The target is a bacterial cyclic nucleotide-binding domain-containing protein, possibly a single domain of it. Its site combines a largely hydrophobic helical surface with neighboring strands and loops, and includes several acidic side chains.

Target sequence: MKKLEFKSGQYIFKAGDKGEDLFLLMNGDVGVFLPTNDTKEPNFKVGVNEVFGEMGVIEDKPRMASIRCMSDATVMALSKSEFDIRVEKADPFIRALLRILSQTVRNLQDKK

Starting minibinder, 71 residues: GLRAEEEQRLLPLLAETQKKMEDKAAEYDAAIAAGLDPELPSMLVWEMLTGLVISFLFAVQEEQEKYEAAQ

Folding the sequences together gives this model.
């Protein structure tokens, strides 16, 4: 994994970018901006210890939103190969917990 | 046993992750109330929820490394 430092106002990536890294927010204030957002306020926030940008790794899709630092911030960048290694190390109990979380995602999706 | 103790430490992380996912879904509901296109925010919320599942995996692996280092 690679440690990256950003200054307030900098973009970690922009909507439409192609990228294969995912990121883990270590510290700082980081916002998610939809392409249609022309305001200074993010639509959503990234929490500390939360992963973002994973769809470029999982589905090889362009970034759907811009990620902009609202303060100085530190992230860890993880390549696809590093992500795959971490997934393969998960033991059966951890995989069972991941299945529970996947069901939670489906339940929340079905509410729309 | 040691496995059972490890599992009991991981269940709070699971609960915390589920709470974060519910909070993100509530942010989606608020965005809908504010007039955002329902289909666009739905795809983004799906991606953000998936990111939280991955964050759980990393948190569990880090906790296991700390536990092993303390032995």
């Amino acid at each position: 994994m690679k440690k990256l430092e950003f200054k307030s106002g900098q973009y970690i990536f922009k909507a439409g970018d192609k990228g294969e890294d995912l990121f883990l927010l270590m510290n700082g204030d980081v916002g998610v901006f939809l392409p249609t957002n022309d305001t200074k306020e993010p639509n959503f926030k990234v929490g500390v210890n939360e992963v973002f940008g994973e769809m470029g790794v999982i589905e090889d899709k362009p970034r759907m939103a811009s990620i902009r630092c609202m303060s100085d911030a530190t992230v860890m960048a993880l390549s696809k190969s590093e992500f795959d290694i971490r997934v393969e190390k998960a033991d059966p109990f951890i995989r069972a917990l991941l299945r529970i979380l996947s069901q939670t995602v489906r339940n929340l999706q079905d509410k729309k | 046993g040691l496995r059972a103790e490890e599992e009991q430490r991981l269940l709070p992380l699971l609960a915390e992750t589920q709470k974060k996912m519910e909070d993100k879904a509530a942010e989606y509901d608020a965005a809908i109330a504010a007039g955002l296109d329902p289909e666009l925010p739905s795809m983004l919320v799906w991606e953000m929820l998936t990111g939280l599942v991955i964050s759980f995996l990393f948190a569990v692996q880090e906790e296991q490394e700390k536990y092993e280092a303390a032995q």

All structures and binding effects here are model predictions, and experiments might show otherwise.

## Design 1: L14V

L14V shortens a side chain in the binder's first helix. The starting design cannot be placed reliably on the target, so its contacts are unknown. The variant is predicted to bind about equally well. Val14 rests against target Leu97, to no evident benefit, and the start remains the running best.

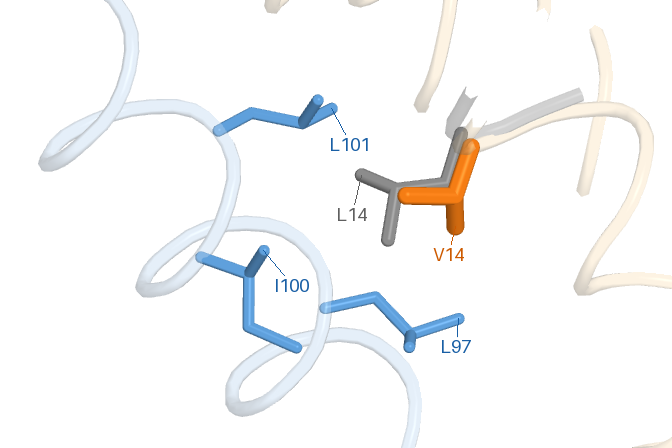
L14V near target Leu97, Ile100 and Leu101, with the old side chain gray, the new one orange and target residues blue. In every panel, a dashed line is a polar contact in that particular model; the text counts only contacts that most of the models share.

## Design 2: V45K

V45K replaces a second-helix valine whose contacts are likewise unknown. According to the model, it greatly enhances binding, and this becomes the running best. Lys45 hydrogen-bonds to the backbone of target Leu108 and lies against Gln109. Its long, polar-tipped side chain probably anchors the end of that target helix.

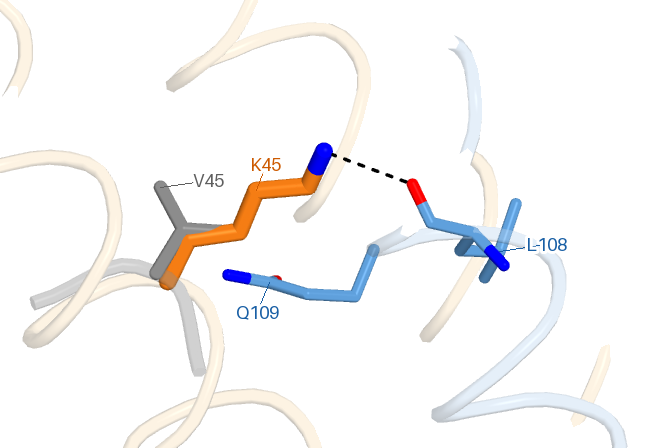
V45K beside target Leu108 and Gln109.

## Design 3: L57I

L57I alters a leucine touching target Val87 and Leu98. Upon substitution, the complex is predicted to form less readily. Ile57 keeps only Leu98, suggesting that branching nearer the backbone fits this hydrophobic patch less well.

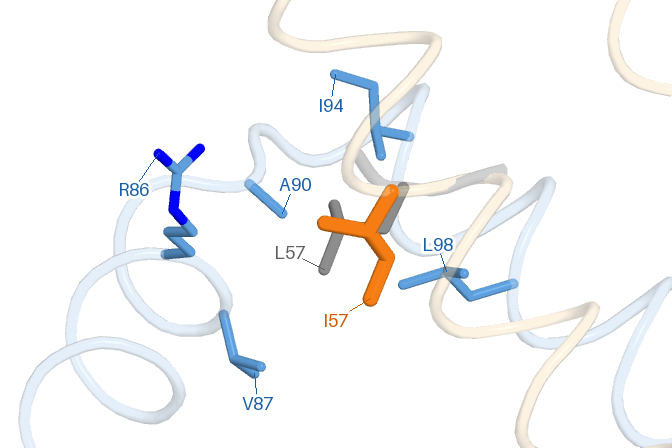
L57I among target Val87, Ile94 and Leu98.

## Design 4: M43D

M43D replaces a methionine lying against target Met64. The variant is a weaker predicted binder than the running best. Asp43 still meets Met64, but a carboxylate is probably a poor partner for that nonpolar side chain.

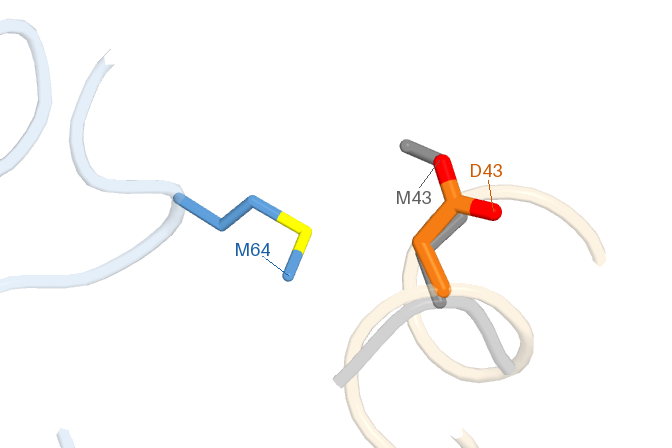
M43D beside target Met64.

## Design 5: R3Y, Q18Y, L40I, Q64H

Binder Arg3 touches target Phe93, while Gln18 meets Leu101 and hydrogen-bonds to Thr104. Binder Leu40 covers target Leu34, Pro35 and Met64, and Gln64 grazes Asp91 and Ile94. In the model, the four substitutions likely diminish binding. Tyr18 keeps both neighbors without the hydrogen bond, Ile40 retains only Pro35, and Tyr3 and His64 have no lasting contacts. Any of these losses could contribute.

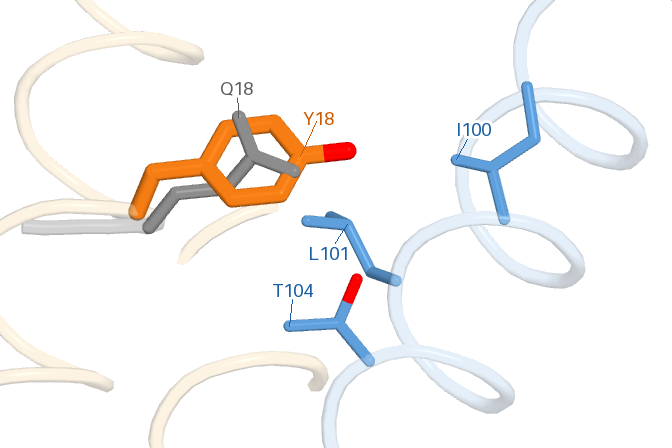
Q18Y near target Ile100, Leu101 and Thr104.

## Design 6: M48K

M48K changes a methionine resting on target Phe52. The complex is expected to form less readily. Lys48 makes a salt bridge with target Glu50, which apparently does not repay the lost hydrophobic packing.

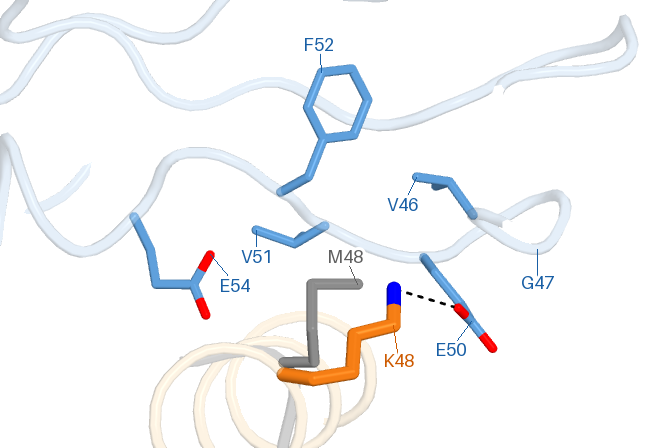
M48K near target Glu50, Phe52 and Glu54.

## Design 7: L44S, E47H, Q64V

Binder Leu44 contacts target Met64 and Ala65, and Gln64 skims Asp91 and Ile94. Binder Glu47 touches target Met64 and hydrogen-bonds to the backbone of Glu54 and Met55, despite Glu54's like charge. The variant is predicted to be a far weaker binder. Ser44 only brushes target Leu34, His47 lacks the hydrogen bonds, and Val64 has no steady partner. Lost packing and lost hydrogen bonding may both matter.

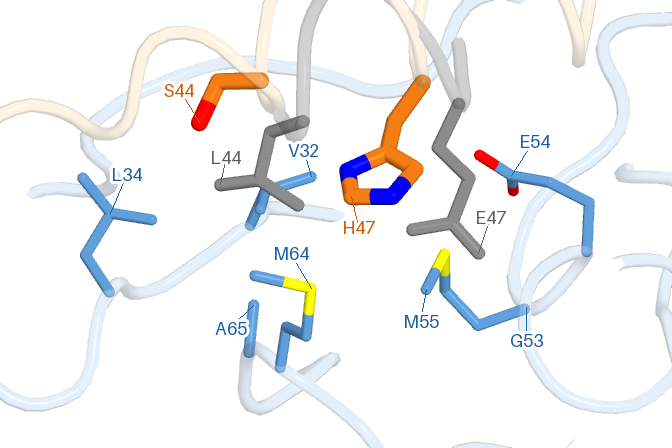
E47H and L44S near target Leu34, Glu54, Met55 and Met64.

## Design 8: L36V, L44Q, E47Q, G51S

Binder Leu44 and Glu47 change again, along with Leu36, a loop residue touching target Leu34 and Phe44, and Gly51, whose backbone hydrogen-bonds to target Glu54. The model indicates sharply diminished binding. Val36 disengages, Gln44 meets target Leu34 and Phe44, Gln47 keeps only packing with target Met55, and Ser51 bonds to the backbone of target Val51. The lost bonds around Glu54 are a plausible cause, though no substitution is isolated.

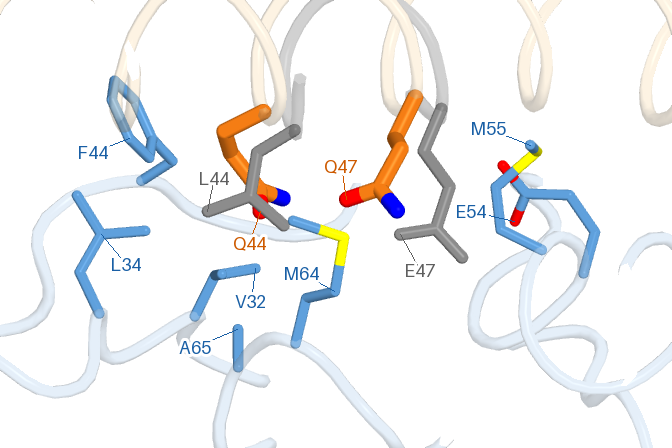
E47Q and L44Q near target Leu34, Phe44, Glu54 and Met55.

## Design 9: R3Q, L14I, P41I, W46Q

Binder Arg3 and Leu14 touch target Phe93 and Leu101, respectively. Binder Pro41 grazes target Leu34 and Phe44, and Trp46 spans Val105, Arg106 and Gln109. After substitution, the modelled complex forms about as readily. Gln3 disengages and Gln46 keeps only Gln109, while Ile14 adds target Leu97 and Ile41 packs more fully. Gains may offset losses, or these positions may simply be tolerant.

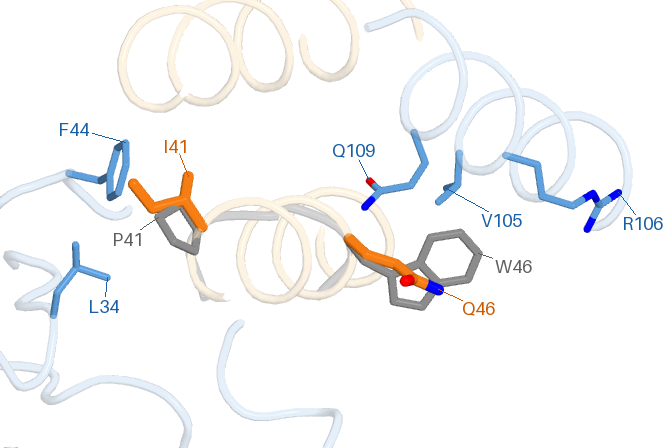
W46Q and P41I near target Leu34, Phe44, Val105 and Gln109.

## Design 10: E27I

E27I removes a glutamate that touches target Phe44 and hydrogen-bonds to the backbone of target Lys45. The variant is computed to be about as effective a binder. Ile27 merely grazes Phe44, so the hydrogen bond appears dispensable. Design 2 remains the running best.

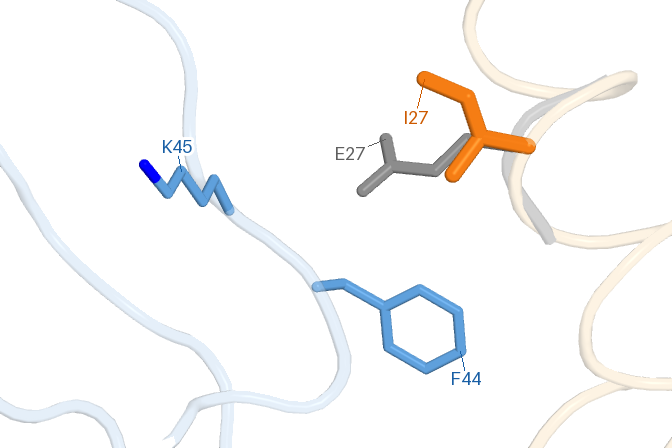
E27I beside target Phe44 and Lys45.

## Design 11: E6F, M21L, W46Y, V60A

Binder Glu6 sits near the like charge of target Asp91, and Met21 touches Leu101, Thr104 and Val105. Binder Trp46 spans target Val105, Arg106 and Gln109, and Val60 meets Ile94. The model suggests enhanced binding, and all four substitutions enter the running best.

Phe6 lies against Asp91 and Ile94, Leu21 keeps Thr104 and Val105, Tyr46 contacts target Met55 and Val105, and Ala60 retains Ile94. Exchanging repulsion for packing at position 6 is a reasonable explanation, but its share cannot be separated.

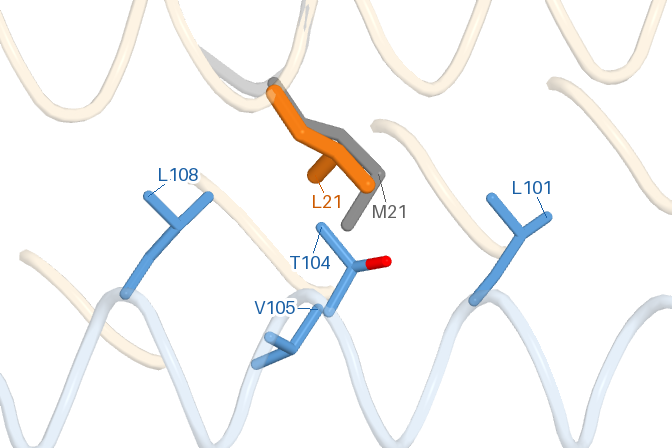
M21L near target Leu101, Thr104 and Val105.

## Design 12: E7H, Y28R, L40P

Binder Glu7, Tyr28 and Leu40 rest on target Phe93, Phe44 and Leu34, respectively. With these substitutions, the complex is predicted to form far less readily. No reliable placement remains, so contacts cannot explain the result. Proline might distort the second helix, or arginine might suit the Phe44 patch poorly.

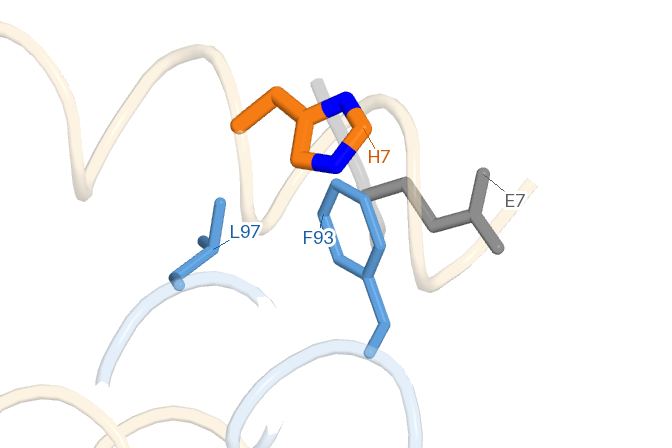
E7H near target Phe93 and Leu97, with the variant laid onto the earlier design's pose.

## Design 13: E7M, E27W, E47K

Binder Glu7 and Glu27 touch target Phe93 and Phe44, respectively. Binder Glu47 meets target Glu54, Met55 and Met64, hydrogen-bonding to the Met55 backbone. The variant is a far weaker predicted binder. Met7 and Trp27 keep their partners, whereas Lys47 loses the hydrogen bond and Met64. Although lysine near Glu54 looks attractive, accepting a backbone hydrogen bond may matter more than pairing charges.

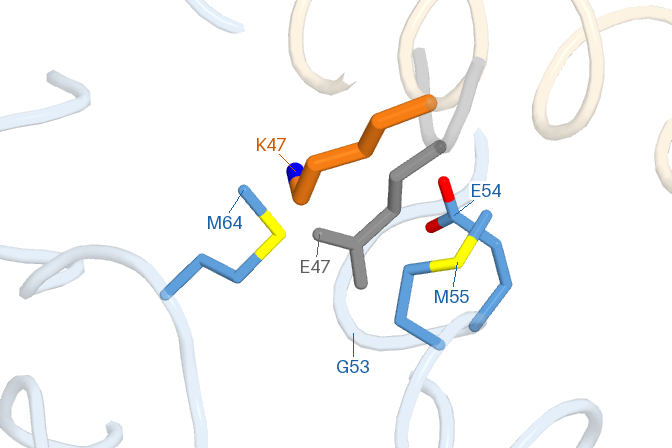
E47K near target Glu54, Met55 and Met64.

## Design 14: L21V

L21V shortens a leucine contacting target Thr104 and Val105. By the model's account, it likely has little effect on binding. Val21 only brushes these residues and target Leu108, suggesting that close packing here is not essential. Design 11 remains the running best.

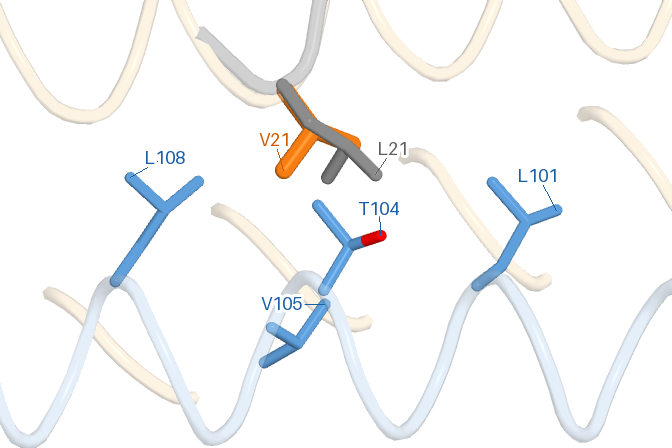
L21V near target Thr104, Val105 and Leu108.

## Design 15: L21M, Y28V, P41T

Binder Leu21 touches target Thr104 and Val105, Tyr28 rests on Phe44, and Pro41 has no steady partner. Upon substitution, the complex is predicted to form more readily, and this becomes the running best. The restored Met21 and the smaller Val28 keep the same partners, while Thr41 gains target Phe44. That contact or the removal of a helical proline may help, though neither is tested alone.

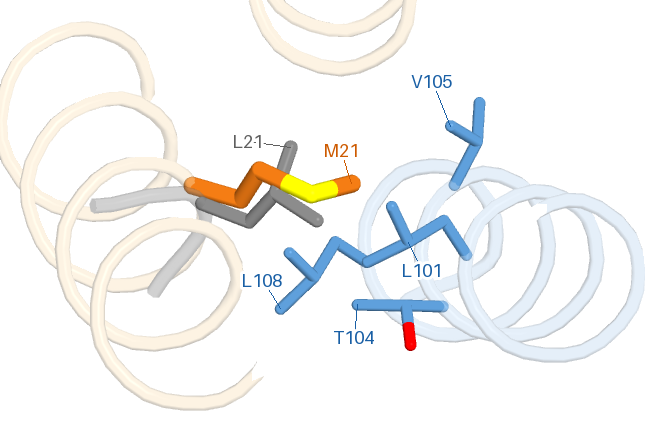
L21M near target Thr104, Val105 and Leu108.

## Design 16: L11V, L36I, L49W, S55L

Binder Leu11 grazes target Phe93, Leu36 covers Leu34 and Phe44, and Leu49 meets Val105 and Leu108. Binder Ser55 hydrogen-bonds to the backbone of target Asn49 and Val51. The variant is predicted to bind far more weakly. Val11 disengages, Ile36 only skims target Asn43, Trp49 adds target Gln109, and Leu55 touches Asn49 without hydrogen bonding. Losing serine's hydroxyl, loosening the loop and crowding by tryptophan are all possible causes.

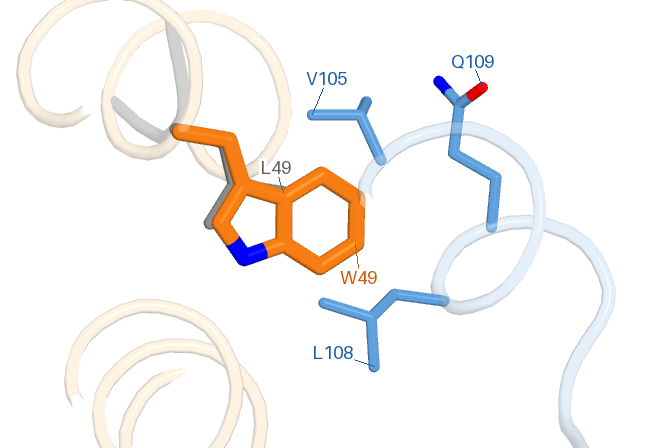
L49W beside target Val105, Leu108 and Gln109.

## What the target wants

Design 15 is best overall, with far better predicted binding than the start and a confidently modelled interface. It carries E6F, Y28V, P41T, V45K, W46Y and V60A.

Final sequence: GLRAEFEQRLLPLLAETQKKMEDKAAEVDAAIAAGLDPELTSMLKYEMLTGLVISFLFAAQEEQEKYEAAQ

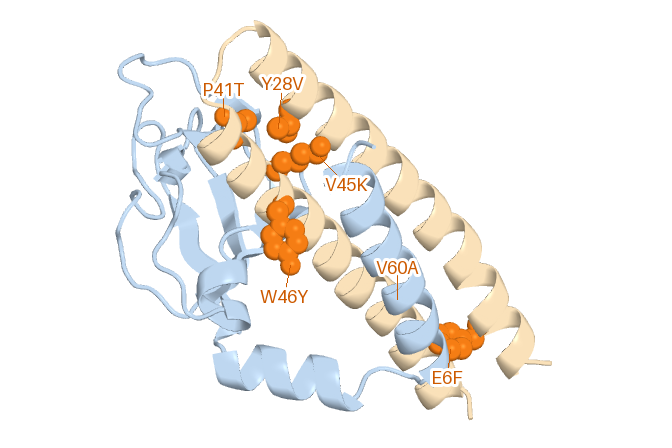
The final complex, with the target pale blue, the binder pale orange and side chains differing from the start as orange spheres.

The predictions most clearly favor lysine at binder position 45, reaching the backbone of target Leu108. Single substitutions also support methionine over the charged residues tried at 43 and 48, and leucine over isoleucine at 57. Binder Phe6, Leu10, Leu49 and Phe56 cover the target's hydrophobic helix, while binder Leu36, Leu40 and Leu44 gather around target Leu34. Grouped substitutions suggest, less firmly, keeping the binder's Glu47, Gly51 and Ser55 where they meet the target's Asn49 to Met55 stretch.

Binder positions 14, 21, 27 and 46 appear more tolerant. The predictions favor avoiding new charges in hydrophobic contacts, even when a salt bridge results, and caution against proline at 40 or a polar residue at 44.